The target is thiosulfate dehydrogenase from Thermaceae.

Target sequence: MNRPSTLLLVLITTLVFAQPPAPSISTQAQRGMALVLQQCAACHGARLEGRYGPPLSGPHFLGRWGGRGAEELRRYILTRMPLGRAGSLSQEQTLDLLAYLLQANGVLHAETLNLEALPKLVLPRP

Starting antibody Fv, numbered sequentially along each chain: VH: QVQLVQSGAEVKKPGASVKVSCKASGYDFIRYFIHWVRQAPGQGLEWMGFIYPIFGMTKYNEKFKGKATMTSDTSASTAYMELSSLRSDDTAVYYCARSSFDTEGFDYWGQGTTVTVSS VL: DIVMTQSPSTLSASVGDRVTITCKASQSISYWFAWYQQKPGKAPKLLISDASSLESGVPSRFSGSGSGTEFTLTISSLQPDDFATYFCQQYFDYPFTFGQGTKLEIK

In silico complex, binder last:
Amino acid sequence: MNRPSTLLLVLITTLVFAQPPAPSISTQAQRGMALVLQQCAACHGARLEGRYGPPLSGPHFLGRWGGRGAEELRRYILTRMPLGRAGSLSQEQTLDLLAYLLQANGVLHAETLNLEALPKLVLPRP
Amino acid sequence: QVQLVQSGAEVKKPGASVKVSCKASGYDFIRYFIHWVRQAPGQGLEWMGFIYPIFGMTKYNEKFKGKATMTSDTSASTAYMELSSLRSDDTAVYYCARSSFDTEGFDYWGQGTTVTVSS
Amino acid sequence: DIVMTQSPSTLSASVGDRVTITCKASQSISYWFAWYQQKPGKAPKLLISDASSLESGVPSRFSGSGSGTEFTLTISSLQPDDFATYFCQQYFDYPFTFGQGTKLEIK
């Protein structure tokens, strides 16, 4: 029965060599990241760096949005984005996107985001 | 040096159409919104919609859906608005104006185009 | 639609006066708000964006304040060039909307 031990060592070695998940990204933010890649990246860049539209992270983004509430950003995304299809995102999709954007900008670390928390969240100034 | 220059005044009969142009200069045309704003005689300002030229993406005030069609020619740095099925209450001055994601106030305006619809 | 209501509709004042024009939004728009000046036969001119940010080239006697639902434009010492119609505007939600205007007349 030496084959089970070899398979176990390969499985353990594979698990040890697998990149552990990045620290502290919620399942909600993971869904948000997938939505960004599918629906936003053509304009905003796959890494939120900006392309034909502005960056969604970093000093330029925080220069515009810093000091504003997360609820204001939620309403902006929900009602004004994507530009060609404004209003096409569901409330749940918008929260998922927002959780990702807040995590990418250091506002969230692993928390699940809900509508009741948004009035208390303010984006940092750059 | 930023400038928006609109096409000249138009006199039309009811049922006709008109296409107003707005030629931009002195800035990167494709990175700014071009808005269209109506002002009927003796009235206030009314937002009609915008075009974002890099994608040709538009947003219309629902009041003007089916009436107005906004397009752009990025190679000519020119935005257009076509008004169809003109009626006498379409008589107004029509302005183009720009904004951006960073500065959402309408910081530069065209001189306006008077469209008069009369029988 | 977000309704923007200006007051007063007409204001008579003299050169040197301090004048205040107010604009009220029918719902909170945070600071996504601008003031414009329009003279007869001319396009509107942006004075103030984001409620309080003075546009380049606009005289410092103009100032804006407020957030949420109530906004003010103040001219600290009225000049002859300031007699015009003033419009407020929100750009928080579609459709973007303007106030009905305030005509500032010479007394």

All structures and changes in binding are computed predictions, and none has been confirmed by measurement.

Does VH Phe101→Gln improve binding, or is it a liability?

Prediction: It is a serious liability. In the starting design, this CDR-H3 phenylalanine rests against the target's Pro54, Met81 and Leu83. With glutamine, the antibody cannot be placed reliably, so the new contacts are unknown. A polar amide is probably a poor substitute for an aromatic ring among such nonpolar neighbors.

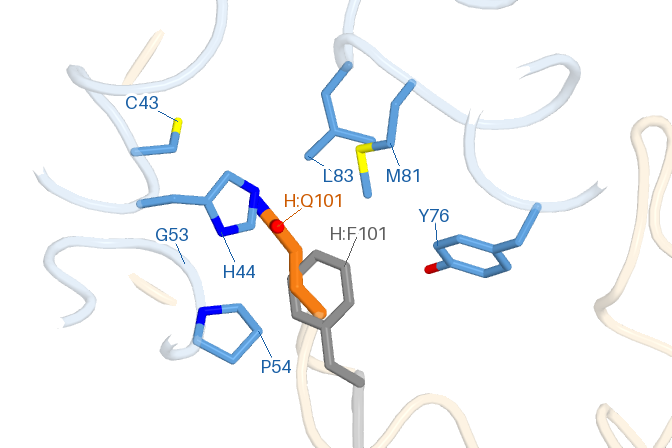
VH Phe101→Gln, with the old side chain in gray, the new one in orange and target residues, including Pro54, Met81 and Leu83, in blue. In every panel, a dashed line is a polar contact in that particular model; only those that persist from model to model count as bonds in the text.

How does the VL Trp32→Ile mutant compare in affinity with the best design so far?

Prediction: It falls far short. The CDR-L1 tryptophan lies against the target's Trp65, Arg68 and Tyr76 and hydrogen-bonds to its Glu72. No dependable complex emerges for the mutant. Isoleucine is hydrophobic too, but its side chain is smaller and cannot donate a hydrogen bond, and either difference could matter.

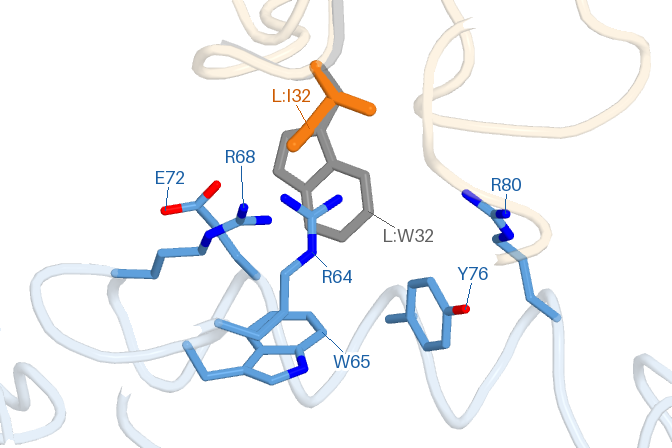
VL Trp32→Ile, overlaid on the earlier design's pose, with target Trp65, Arg68, Glu72 and Tyr76.

Would a mutant combining VH Tyr52→Val, VH Ile54→Val and VL Phe92→Glu bind less well than the best design so far?

Prediction: Yes, far less well. In CDR-H2, VH Tyr52 hydrogen-bonds to the backbone of the target's own Tyr52 and touches target Leu83, while VH Ile54 leans on that same target tyrosine. VL Phe92, in CDR-L3, lies against target Arg75. The mutant's placement is uncertain, and this result alone cannot divide the blame among the mutations.

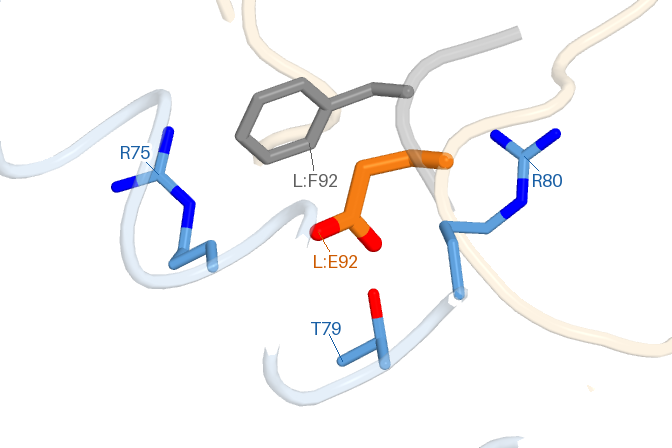
VL Phe92→Glu with target Arg75, Thr79 and Arg80.

Does VL Phe96→Glu improve recognition of the target?

Prediction: No, recognition worsens. This CDR-L3 ring sits against target Arg80. An acid beside an arginine might suggest a salt bridge, but the mutant gives no trustworthy structure to support one. Target Arg80 already pairs with VH Glu104, so another carboxylate may offer less than the ring's packing does.

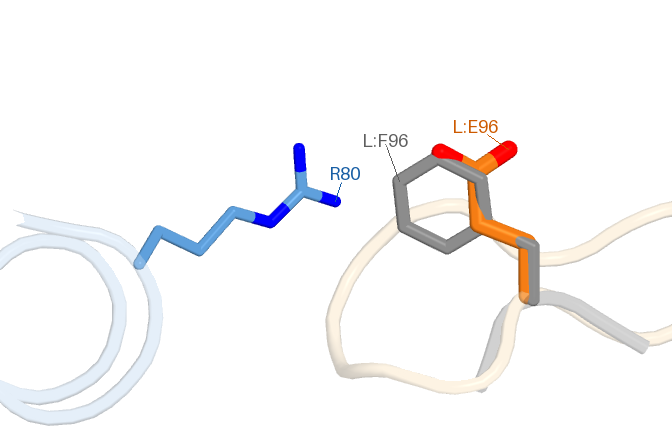
VL Phe96→Glu beside target Arg80.

Is VH Asp102→Asn a help to binding or a hindrance?

Prediction: It is a major hindrance. The CDR-H3 aspartate hydrogen-bonds to target His60, and where the asparagine would sit is unresolved. Asparagine has nearly the same shape and can also form hydrogen bonds, which suggests that the negative charge matters here, near the target's His60 and Arg64.

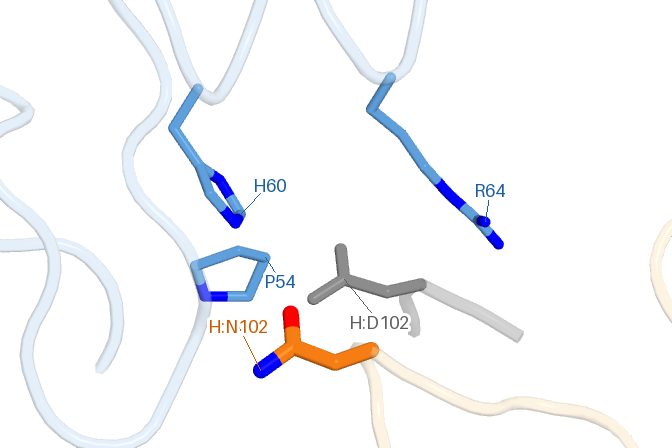
VH Asp102→Asn with target Pro54, His60 and Arg64.

Where does the affinity of VL Asp93→Gln stand against the best design so far?

Prediction: It is a close match. The CDR-L3 aspartate hydrogen-bonds to target Thr79, whereas glutamine simply rests against it. Elsewhere, the backbone of VL Phe92 gains a hydrogen bond to target Arg80, and VH Met57 loses touch with target Gly84. These changes may offset one another, and the mutation is not kept.

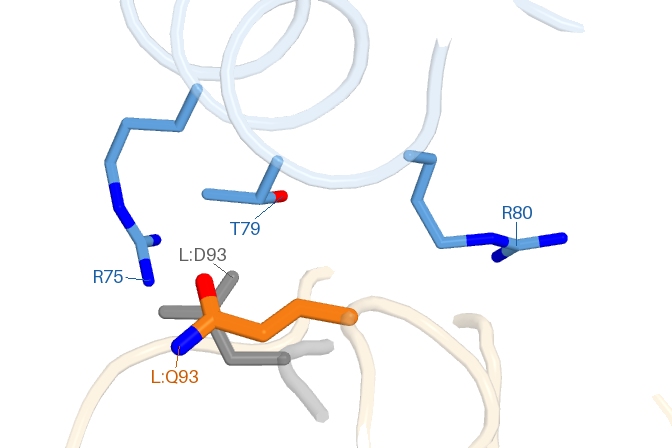
VL Asp93→Gln with target Arg75, Thr79 and Arg80.

Would the VH Ile54→Trp mutant hold the target less tightly?

Prediction: Yes, less tightly. Isoleucine packs against target Tyr52, and with tryptophan the model settles on no clear arrangement. The much larger side chain may crowd that tyrosine. The starting sequence remains the best design so far.

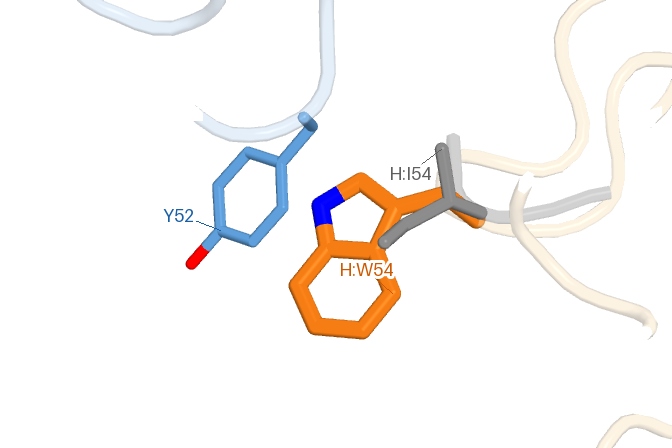
VH Ile54→Trp beside target Tyr52.

Does VL Phe92→Tyr confer better recognition of the target?

Prediction: Yes, recognition improves, and this mutant becomes the best design so far. Tyrosine preserves the ring's contact with target Arg75 and adds a hydrogen bond to it. The backbone of VH Asp102 also picks up a hydrogen bond to target Arg64. The gain plausibly comes from adding a polar group without giving up existing packing.

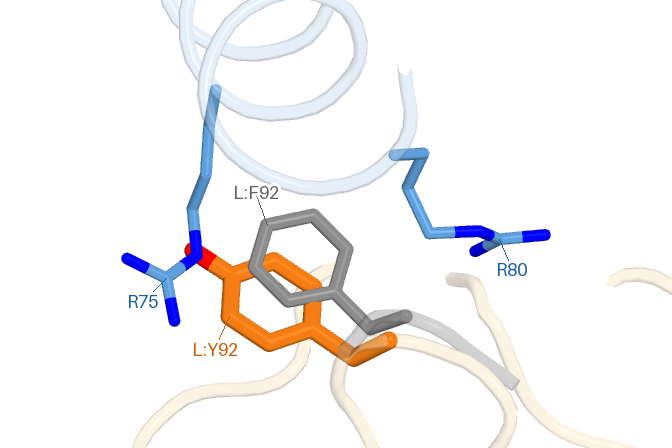
VL Phe92→Tyr with target Arg75 and Arg80.

With VL Tyr92 in place, does VL Gln27→Asn strengthen binding or weaken it?

Prediction: Neither; it is about neutral. This CDR-L1 glutamine only grazes target Arg75, and the shorter asparagine makes no lasting contact with the target. There seems to be little to lose at this edge of the interface, and glutamine stays.

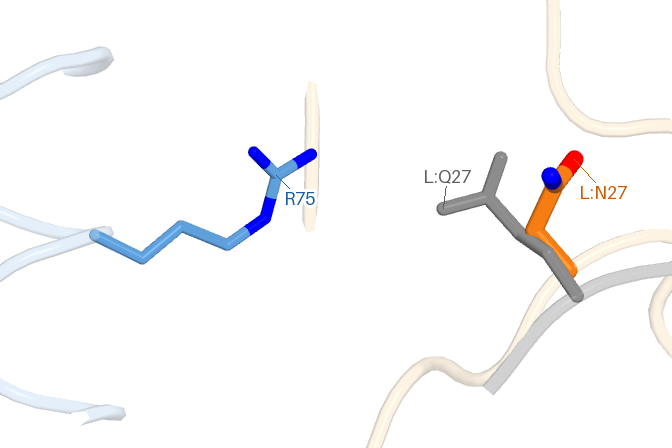
VL Gln27→Asn with target Arg75.

How does VL Trp32→Tyr compare in affinity with the best design so far?

Prediction: It falls far below it. In the current design the tryptophan nestles against target Trp65 and Tyr76, while the mutant has no reliable pose. Since isoleucine also fares badly, neither hydrophobicity nor an aromatic ring appears sufficient. The site probably needs the breadth and shape of the indole.

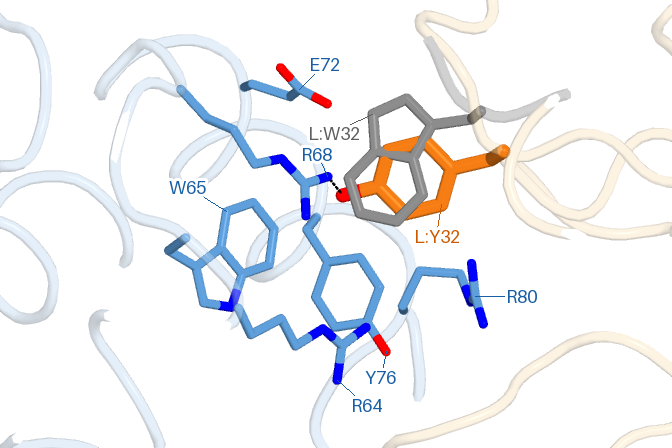
VL Trp32→Tyr with target Arg64, Trp65, Glu72 and Tyr76.

Would VH Arg31→Phe, VL Asp93→Trp and VL Tyr94→Trp together weaken binding?

Prediction: Yes, greatly. In the best design so far, VH Arg31 of CDR-H1 hydrogen-bonds to the backbone of target Arg51, and VL Asp93 now forms a salt bridge with target Arg75. VL Tyr94 both touches and hydrogen-bonds to target Arg80. The mutant's contacts cannot be assigned with confidence. Lost polar interactions and added bulk are both plausible causes, and no one mutation can be singled out.

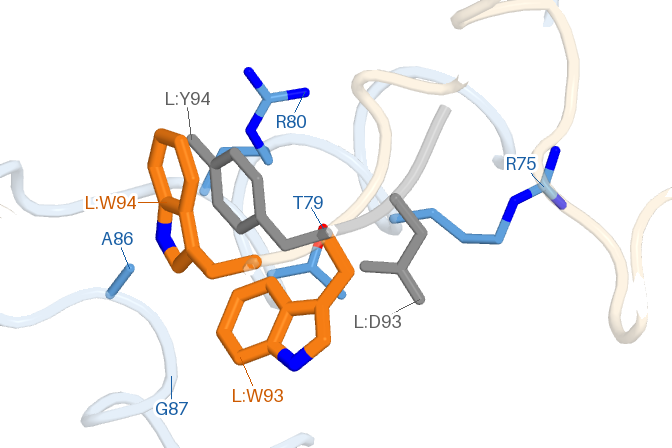
VL Asp93→Trp and VL Tyr94→Trp with target Arg75, Thr79 and Arg80.

Is the target better recognized after VH Ile54→Val?

Prediction: Yes, it is, and the mutation joins VL Tyr92 in the best design so far. Valine meets target Tyr52 just as isoleucine does, so the contacts do not explain the gain. Taken with the loss on introducing tryptophan, it hints that a compact side chain fits best here.

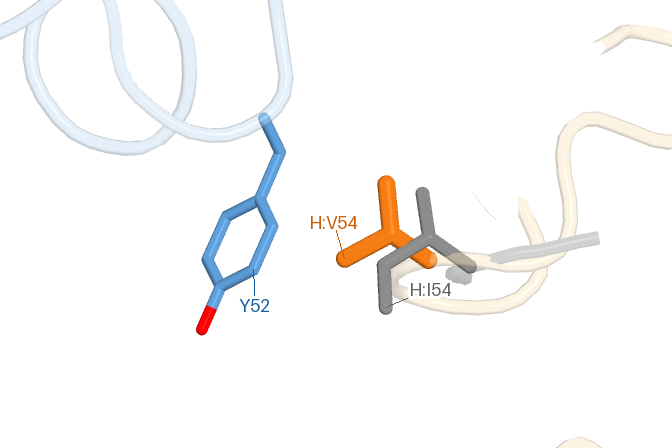
VH Ile54→Val beside target Tyr52.

Do VH Phe101→Trp, VH Asp102→Gly and VH Glu104→Met together improve binding, or are they a liability?

Prediction: They are a severe liability. The original CDR-H3 residues supply, respectively, packing against target Pro54, Met81 and Leu83, a hydrogen bond to target His60, and salt bridges to target Arg64 and Arg80. The mutant yields no convincing complex. Removing both acids from beside a basic surface is probably costly, though that effect cannot be separated from enlarging the ring.

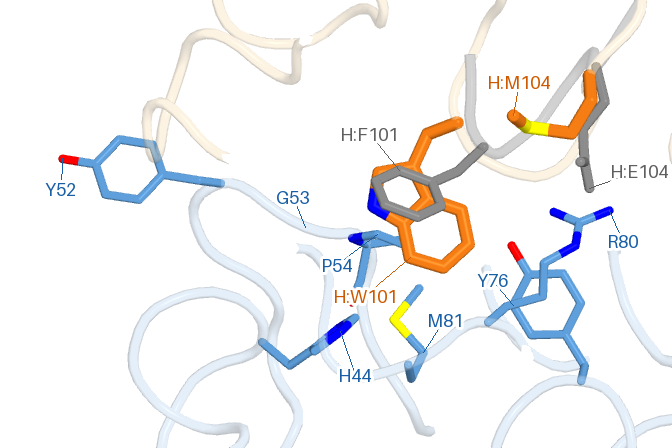
VH Phe101→Trp and VH Glu104→Met, overlaid on the earlier design's pose, with target Pro54, Tyr76, Arg80 and Met81.

How does VH Tyr52→Val, on its own, measure up to the best design so far?

Prediction: It binds far more weakly. Valine loses the hydrogen bond to the backbone of target Tyr52 and only brushes target Leu83. VH Phe50 also loses contact with target Leu83, as does VH Phe101 with target Met81, so the tyrosine seems to support its neighbors' packing. This mutation could account for the poor result of the earlier triple mutant, which also carried the favorable VH Ile54→Val. The effect of VL Phe92→Glu remains unknown.

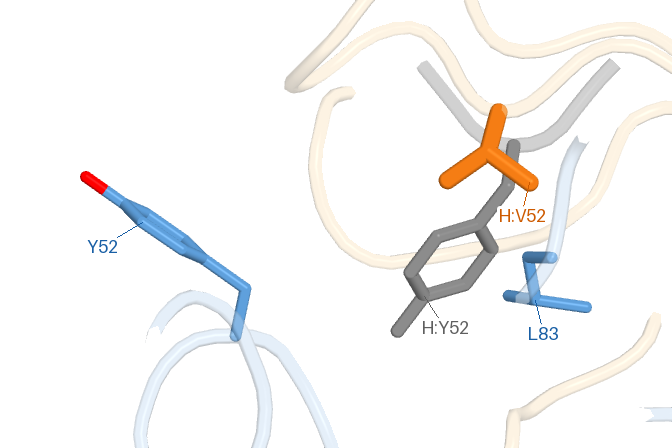
VH Tyr52→Val with target Tyr52 and Leu83.

Would a mutant carrying VH Gly56→Ser, VL Tyr31→Asp and VL Asp93→Glu bind less well than the best design so far?

Prediction: No, it would bind better, and all three mutations are kept. VL Tyr31 hydrogen-bonds to target Arg68 and lies against both it and target Glu72. Aspartate instead forms a salt bridge with that arginine, although it sits close to the glutamate's like charge. VL Asp93, which in the preceding design only skims target Thr79, gives way to a longer glutamate that forms a salt bridge with target Arg75. Neither glycine nor serine at VH position 56 makes a persistent target contact. The salt bridges are a plausible source of the gain, but none of these mutations is tested alone.

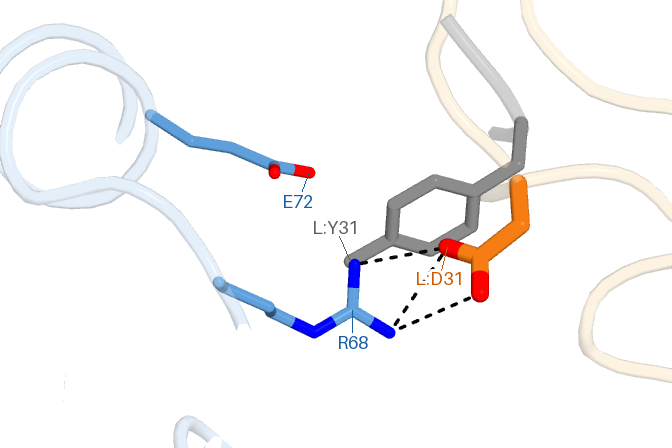
VL Tyr31→Asp with target Arg68 and Glu72.

This mutant is the best design overall. It carries VH Ile54→Val, VH Gly56→Ser, VL Tyr31→Asp, VL Phe92→Tyr and VL Asp93→Glu. Its interface is modelled with confidence, and it is predicted to bind far better than the starting antibody.

Final sequence: VH: QVQLVQSGAEVKKPGASVKVSCKASGYDFIRYFIHWVRQAPGQGLEWMGFIYPVFSMTKYNEKFKGKATMTSDTSASTAYMELSSLRSDDTAVYYCARSSFDTEGFDYWGQGTTVTVSS VL: DIVMTQSPSTLSASVGDRVTITCKASQSISDWFAWYQQKPGKAPKLLISDASSLESGVPSRFSGSGSGTEFTLTISSLQPDDFATYFCQQYYEYPFTFGQGTKLEIK

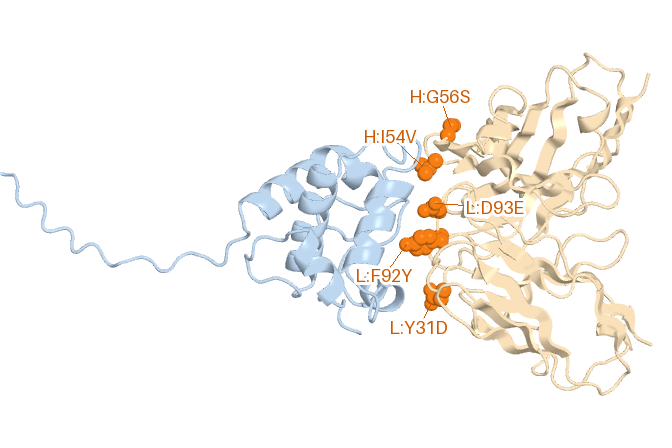
The whole final complex, with the target in pale blue, the antibody in pale orange and the side chains that differ from the start as orange spheres.

What, then, does this target want from a binder? Against the target loops bearing Tyr52, Pro54, Met81 and Leu83, the predictions favor aromatic side chains, notably VH Tyr52 and VH Phe101, with a compact valine at VH position 54. Against the target's helical Trp65 and Tyr76, they favor tryptophan at VL position 32.

Around the target's basic residues, they favor a mixture of acids and rings. VH Asp102 meets target His60, and VH Glu104, VL Asp31 and VL Glu93 pair with target arginines, though the evidence for these last three comes from combined mutations. VL Tyr92 offers target Arg75 both a ring and a hydrogen bond, while VL Tyr94 and VL Phe96 lie against target Arg80.

The predictions argue against shrinking the central aromatics, neutralizing VH Asp102, adding bulk at VH position 54, or trading the ring of VL Phe96 for an acid merely because an arginine is nearby.